# Substitutions in a minibinder against bacterial calpastatin

Target, a bacterial calpastatin or one domain of it: MPEASGDPYDLNRFVEAQDLIYARAAAELAAGCKRSHWMWFVFPQIEGLGKSETAQRYAIRSLDEARAYLDHPLLGVRLKECIGLVNEVEGRSAHEIFGSPDDLKFHSSMTLFAAAAPQEPLFADALRKYFDGRRDPLTLAALSGSGENLLNR

Starting design, an 89-residue minibinder: MKNLTKKQKEIIEKLEERIAKYYKEFTKLIDELMKEGDDESAHEIDEEYDDIMDEYLFGNLGPDEIIKAKKKILKKLKKLLKEVRKARR

In silico complex, binder last:
Amino acid sequence: MPEASGDPYDLNRFVEAQDLIYARAAAELAAGCKRSHWMWFVFPQIEGLGKSETAQRYAIRSLDEARAYLDHPLLGVRLKECIGLVNEVEGRSAHEIFGSPDDLKFHSSMTLFAAAAPQEPLFADALRKYFDGRRDPLTLAALSGSGENLLNR
Amino acid sequence: MKNLTKKQKEIIEKLEERIAKYYKEFTKLIDELMKEGDDESAHEIDEEYDDIMDEYLFGNLGPDEIIKAKKKILKKLKKLLKEVRKARR
Repeated sequence: MPEASGDPYDLNRFVEAQDLIYARAAAELAAGCKRSHWMWFVFPQIEGLGKSETAQRYAIRSLDEARAYLDHPLLGVRLKECIGLVNEVEGRSAHEIFGSPDDLKFHSSMTLFAAAAPQEPLFADALRKYFDGRRDPLTLAALSGSGENLLNR
Repeated sequence: MKNLTKKQKEIIEKLEERIAKYYKEFTKLIDELMKEGDDESAHEIDEEYDDIMDEYLFGNLGPDEIIKAKKKILKKLKKLLKEVRKARR
């Protein structure tokens, strides 16, 4: 169905989720302090890291989907804008900006998109600034096909 | 929000400020659980919070439906926080 409609990954689920909250999310990131619910669909993660219906709904299922997300004329632009805002925050850690466990979600998301688009410096810059350049090992395991361990979580 | 009157925007913002207070309470609780080494409970609470928030996604709702949904979210968040605090005592 999504493939027949020109949206083979159903990226529209992210467009709909963001429709009424994007401006607030951007303002919170610009202020360096996340204060509302939007993490799953603004900074998506690889499939397998969460168990809830929400986690499964907004999971990115592959590097090809992550690349399609980045190529999307709205979603890709918004993701890069949000990362730019986060990378401009001074004097705050990822934990201070996002809180627990959303700081871990940010780490996972940046790891996913850095793998999807290594030529785009924004993701690697975020990993360098906030995580000492370390990649999220759970995301790397999921990308390598070690899904049995992630599925038991 | 694009097609909202000024009054409807003000009502929604007030409800969102109330939801934001619960967000802070849950973030604090989750952070405490992770510091205690109870990551499993922390992630379960985070995911329950997220499912409450996502049950009422607003892409296809009119303004009155959005307001009603946010009031229901507040009721569910209040109940969840009370249950979690009771379980920890």

The site combines helical surface with several loops. In the starting design, the binder's first helix lays Tyr23 against the target's Lys34, Arg35 and Ser36, and places Ile30 and Asp31 by the target's Ser100. Its second helix presents an acidic face, including Asp46, Glu47, Asp50 and Asp54, to the target's His37, Trp40, Ser52, Thr54 and Lys105.

All structures here are models, and every verdict on binding is computed from them, not measured. Each step alters the current lead, the best design so far, and is compared with it.

## Step 1: Ile12Phe

Ile12Phe increases predicted affinity. Neither side chain at this first-helix position keeps a steady contact with the target, so the interface does not explain the gain. The variant becomes the current lead.

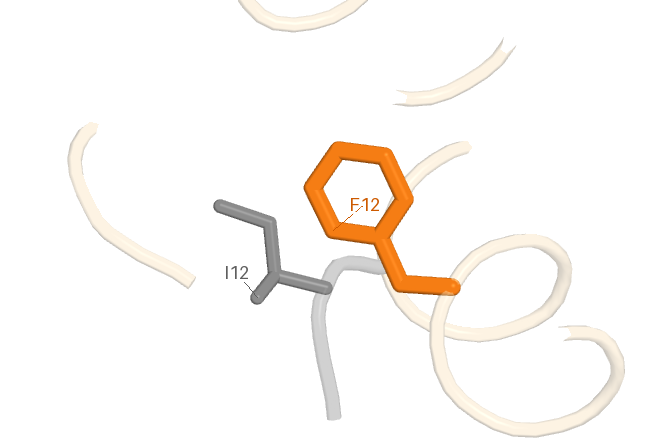
Ile12Phe, with the old side chain gray and the new one orange; target residues, blue in these close-ups, are too distant to be drawn here. The close-ups each come from a single predicted structure, whose polar contacts are dashed; the text goes by what most predictions agree on, which may be fewer bonds.

## Step 2: Asp31Trp, Asp46Gln and Asp50Leu

With Asp31Trp, Asp46Gln and Asp50Leu, the modelled interaction gets much weaker. In the lead, Asp31 hydrogen-bonds to the target's His95, Asp46 and Asp50 form salt bridges with its Lys105, and Asp50 also hydrogen-bonds to its His37 and Trp40. The variant cannot be placed reliably. Lost charge and added bulk are both plausible causes, and no single substitution can be blamed.

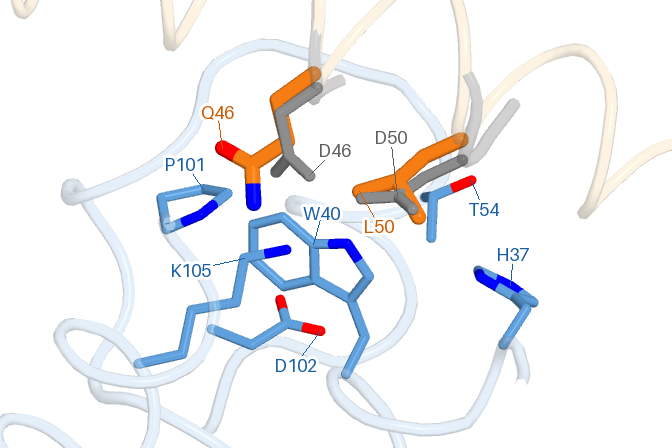
Asp46Gln and Asp50Leu, laid onto the earlier design's pose, with target His37, Trp40, Pro101 and Lys105.

## Step 3: Thr27Ser, Asp31Gln and Asp54Tyr

The combination of Thr27Ser, Asp31Gln and Asp54Tyr underperforms badly in silico. Ser27 only grazes the target's Ser100, and Gln31 keeps the hydrogen bond to His95. Tyr54 gives up the aspartate's bonds to the target's His37 and Thr54, instead lying against Glu53, Thr54 and Arg57 and bonding to the arginine. That exchange may be costly, although it is not tested alone.

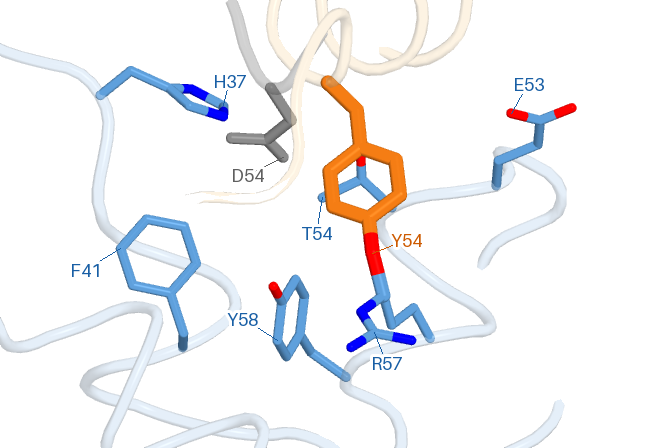
Asp54Tyr with target His37, Glu53, Thr54 and Arg57.

## Step 4: Glu16Leu, Glu47Arg and Phe58Arg

Glu16Leu, Glu47Arg and Phe58Arg together make a far poorer predicted binder. In the lead, Glu16 pairs with the target's Arg24, Glu47 hydrogen-bonds to the backbone of its Lys51 and Ser52, and Phe58 brushes its Leu20. No dependable binding geometry emerges for the variant. Removing the salt bridge and reversing the charge beside the target's loop could each contribute.

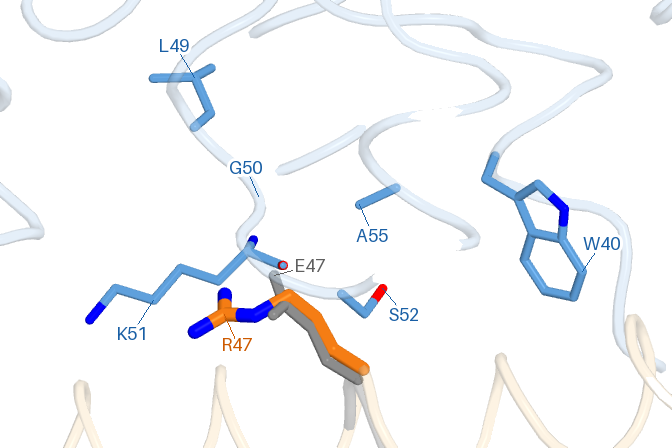
Glu47Arg with target Trp40, Gly50, Lys51 and Ser52.

## Step 5: Ile30Tyr, Glu47Leu and Gly59Phe

Predicted affinity decreases sharply with Ile30Tyr, Glu47Leu and Gly59Phe. Ile30 normally rests on the target's Ser100, while Gly59, in a binder loop, has no lasting contact. The variant's position on the target is uncertain. Leucine cannot reproduce the hydrogen bonds of Glu47, but the new aromatic rings may also interfere.

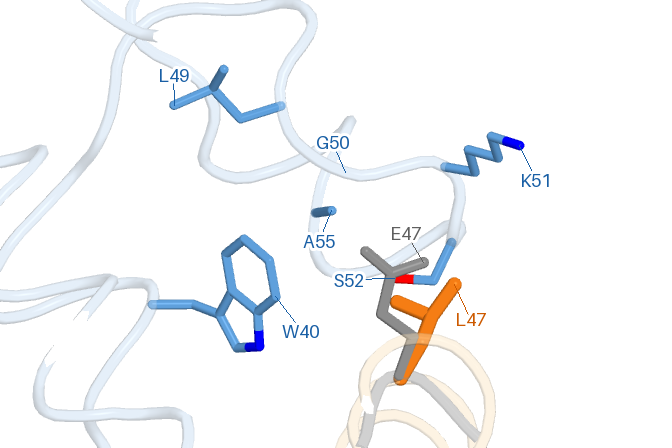
Glu47Leu, laid onto the earlier design's pose, with target Gly50, Lys51 and Ser52.

## Step 6: Ile30Leu, Met53Thr and Asp54Pro

This set, Ile30Leu with Met53Thr and Asp54Pro, is expected to hurt. Leu30 preserves the contact with the target's Ser100. The shorter Thr53 scarcely reaches the target's His37, against which methionine sat, and Pro54 has no steady partner. A looser hold on His37 is a likely cause, and proline may also disturb the second helix.

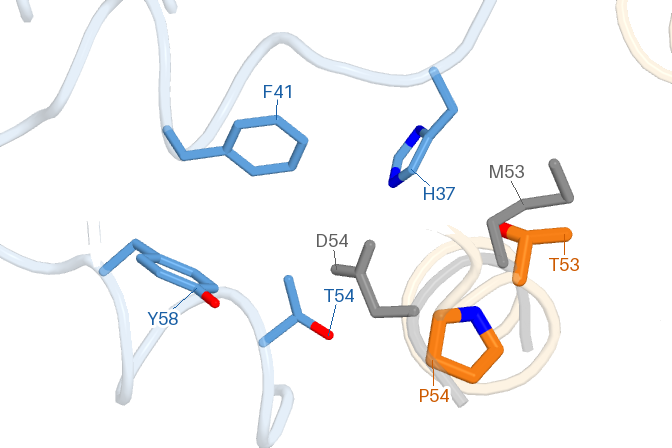
Asp54Pro and Met53Thr with target His37, Phe41, Thr54 and Tyr58.

## Step 7: Glu47Gln

Glu47Gln makes the modelled interaction much weaker. Glutamate nestles against the target's Gly50 and Ser52 and bonds to the backbone of Lys51 and Ser52, whereas glutamine merely skims the loop. The binder's Asp31 also loses its bond to His95. Since the two side chains are nearly the same size, the loop probably needs the carboxylate, a strong acceptor for backbone NH groups.

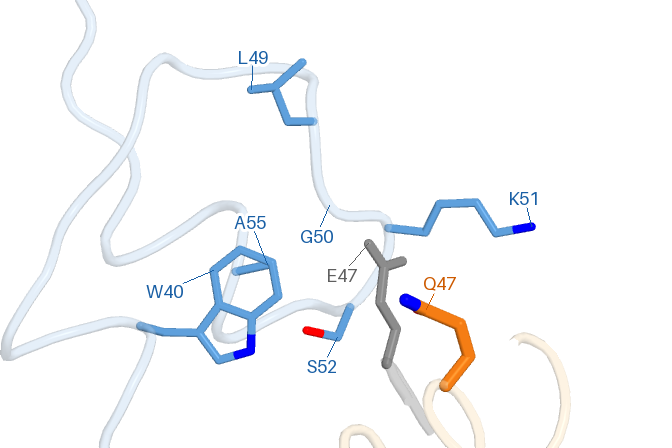
Glu47Gln with target Gly50, Lys51 and Ser52.

## Step 8: Asp31Asn

Asp31Asn underperforms in silico. The side chain's hydrogen bond moves from the target's His95 to the backbone of its Ser100, and the binder's Ile30 stops resting on that serine. The rearranged contacts or the missing charge could be responsible.

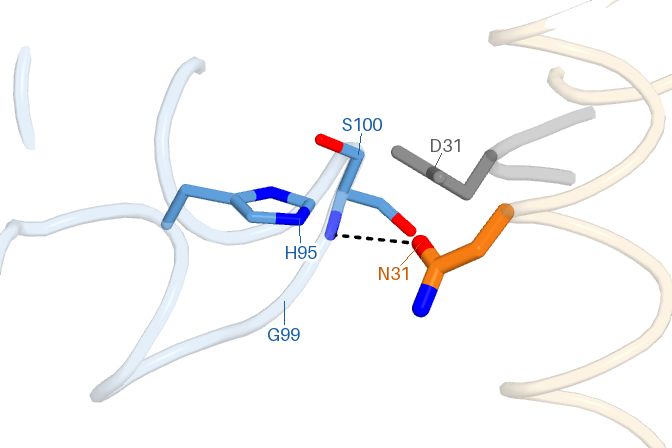
Asp31Asn with target His95, Gly99 and Ser100.

## Step 9: Asp50Tyr

Asp50Tyr is expected to hurt severely. Aspartate sits among the target's His37, Trp40 and Thr54 and pairs with its Lys105; with tyrosine, the model finds no convincing arrangement of the complex. The ring may be too large for this enclosed spot, and the salt bridge is forfeited too.

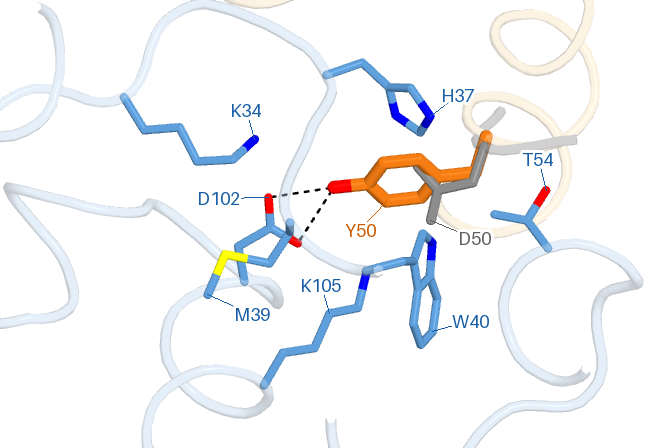
Asp50Tyr with target His37, Trp40, Thr54 and Lys105.

## Step 10: Asp31Glu

Asp31Glu leaves predicted affinity essentially unchanged, so the lead keeps aspartate. Like asparagine, glutamate trades the target's His95 for the Ser100 backbone, and Ile30 loses its contact. Here, though, the binder's Met34 settles on Ser100, and its Asp50 gains a backbone hydrogen bond with the target's Thr54. These gains or the retained charge may compensate, and the His95 bond appears dispensable.

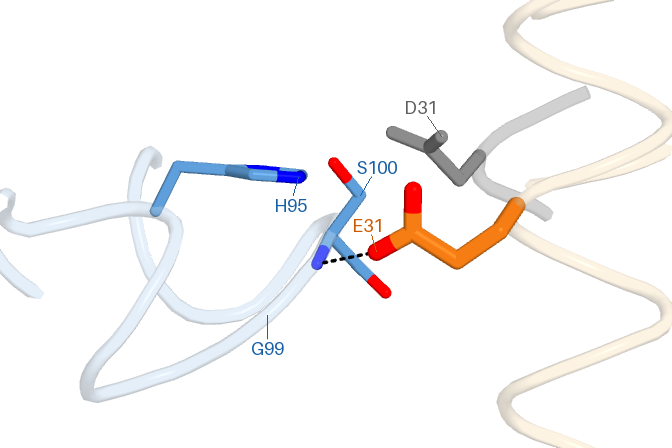
Asp31Glu with target His95, Gly99 and Ser100.

## Step 11: Asp46Trp

The Asp46Trp variant is a much poorer predicted binder. Aspartate lies against the target's Pro101 and pairs with Lys105, despite the like charge of nearby Asp102. Tryptophan leaves the binder without a well-defined placement. Any relief of repulsion seems outweighed by the lost salt bridge or the bulk of the indole.

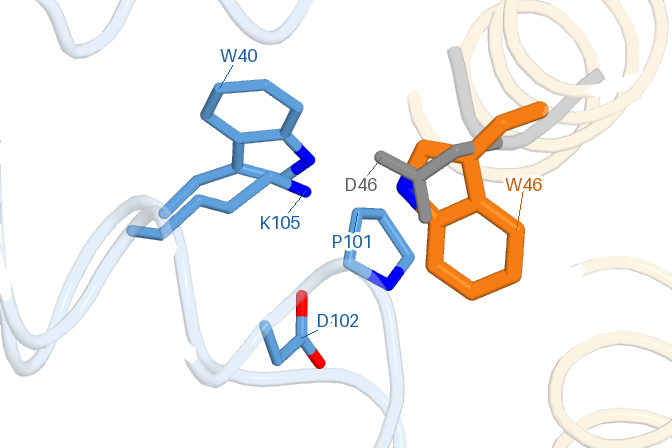
Asp46Trp with target Trp40, Pro101, Asp102 and Lys105.

## Step 12: Asn3Lys, Ile19Leu and Asp54Leu

Combining Asn3Lys, Ile19Leu and Asp54Leu greatly decreases predicted affinity. Binder positions 3 and 19 have no steady target contact before or after. Leu54 meets the target's Phe41 but cannot hydrogen-bond to His37 and Thr54. It is the leading suspect, though step 1 shows that positions without contacts can matter.

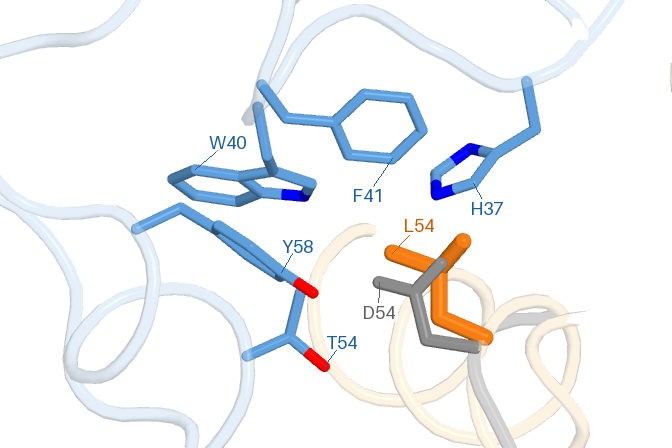
Asp54Leu with target His37, Phe41 and Thr54.

## Step 13: Asp54Glu

With Asp54Glu, the modelled interaction gets weaker. Glutamate still hydrogen-bonds to the target's His37, but its other bond shifts from Thr54 to Tyr58, and it lies against those two instead of the histidine. The charge is unchanged, which suggests that aspartate's shorter reach fits better.

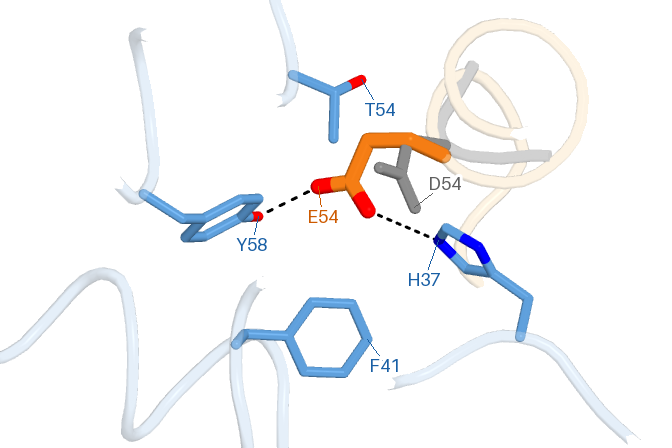
Asp54Glu with target His37, Thr54 and Tyr58.

## Step 14: Glu47Ile

Glu47Ile underperforms by a wide margin in silico. The branched hydrocarbon offers no hydrogen bonds to the backbone of the target's Lys51 and Ser52, and the complex can no longer be modelled with confidence. Together with the glutamine result, this points to a need for the acid.

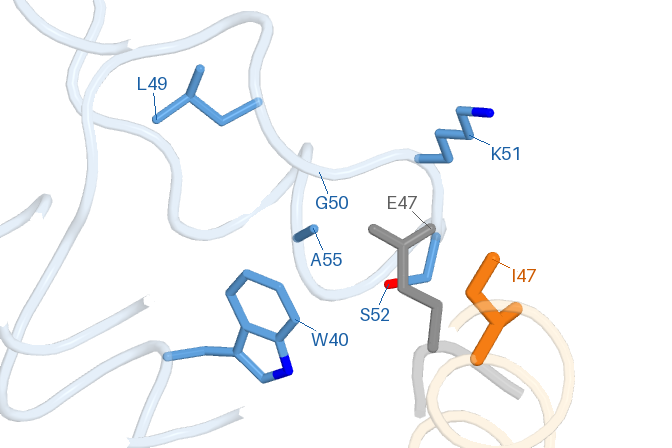
Glu47Ile with target Gly50, Lys51 and Ser52.

## Step 15: Glu47Pro

Predicted affinity decreases steeply with Glu47Pro. No trustworthy bound position remains. Proline removes the carboxylate that engages the target's Lys51 and Ser52, and it may additionally kink the binder's second helix.

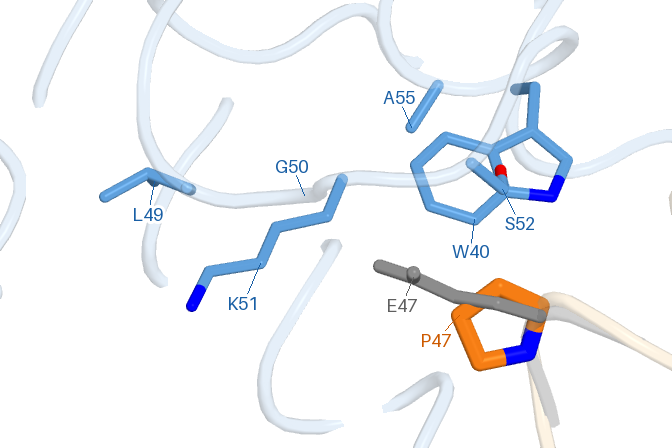
Glu47Pro with target Gly50, Lys51 and Ser52.

## Step 16: Asp31Asn, Met34Phe and Asp50Ala

The variant with Asp31Asn, Met34Phe and Asp50Ala strongly outperforms the current lead in silico and replaces it. Where Met34 only grazed the target's Leu104, Phe34 lies on Ser100 and Pro101. Asn31 is in slight contact with His95 and Ser100, and Ile30 leaves that serine.

Ala50 gives up the aspartate's salt bridge and its bonds to His37 and Trp40. It still sits against the target's Trp40 and Thr54, and gains a backbone hydrogen bond with the latter. Nearby, the binder's Glu47 adds contact with Trp40 and a bond to the Ser52 side chain, while its Asp51 bonds to the backbone of the target's Glu53.

Alanine may let the helix seat more snugly and avoid the cost of burying a charge, while phenylalanine offers proline a flat, nonpolar partner. Asp31Asn was unfavorable alone, so the gain probably involves the other two substitutions, but neither is isolated.

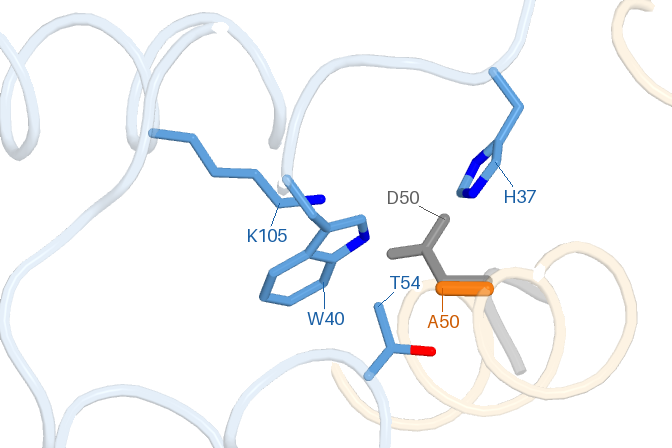
Asp50Ala with target His37, Trp40, Thr54 and Lys105.

## Step 17: Asp54Leu

Asp54Leu on its own gives a far poorer predicted binder. Leucine lies against the target's Thr54 and Tyr58, without aspartate's hydrogen bonds to His37 and Thr54, and the binder shifts. Its Leu4 and Phe12 now reach the target's Leu20, and Glu13 takes over the Arg24 salt bridge from Glu16. Its His43 leaves Pro101 and its Glu47 leaves Trp40. Asp54 thus seems to hold the helix in register.

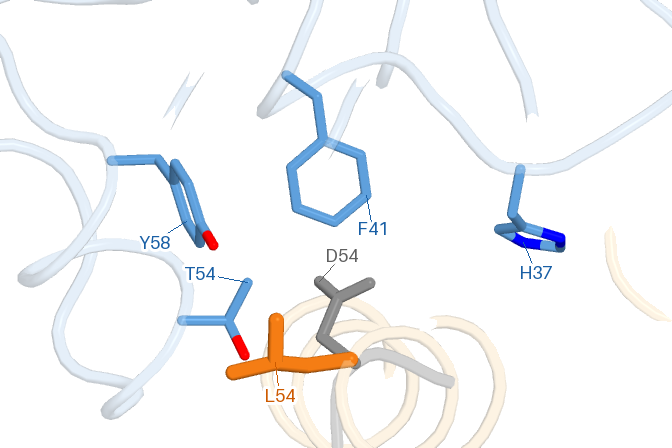
Asp54Leu with target His37, Phe41, Thr54 and Tyr58.

## The resulting design

The best design comes from step 16 and carries Ile12Phe, Asp31Asn, Met34Phe and Asp50Ala. Its interface is modelled with confidence, and its predicted affinity is far higher than that of the starting design.

Final sequence: MKNLTKKQKEIFEKLEERIAKYYKEFTKLINELFKEGDDESAHEIDEEYADIMDEYLFGNLGPDEIIKAKKKILKKLKKLLKEVRKARR

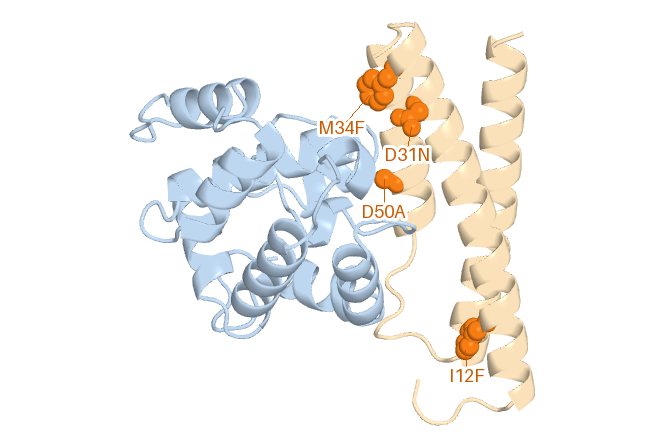
The whole final complex, with the target pale blue, the binder pale orange and the side chains that differ from the start as orange spheres.

## What this target wants from a binder

The predictions favor precisely placed acids on the second helix: Glu47 against the backbone of the target's Lys51 and Ser52, and Asp54 between its His37 and Thr54. Even the conservative Gln47 and Glu54 fare worse. Asp46, paired with the target's Lys105, also appears worth keeping, though only tryptophan is tried alone there.

They also favor, as a combination, a small residue at binder position 50 against the target's Trp40 and Thr54, and an aromatic ring at position 34 over Ser100 and Pro101. Position 31 is more forgiving and depends on context, while Phe12 is favored without a steady contact. The binder's Glu16, Tyr23, His43, Tyr49, Asp51 and Met53 complete the modelled interface, but their individual worth is untested.

The models argue against large rings at binder positions 46 and 50, and against nonpolar or proline replacements at 47 and 54. At those last two positions, matching the target's hydrogen-bond donors appears to matter more than offering hydrophobic surface.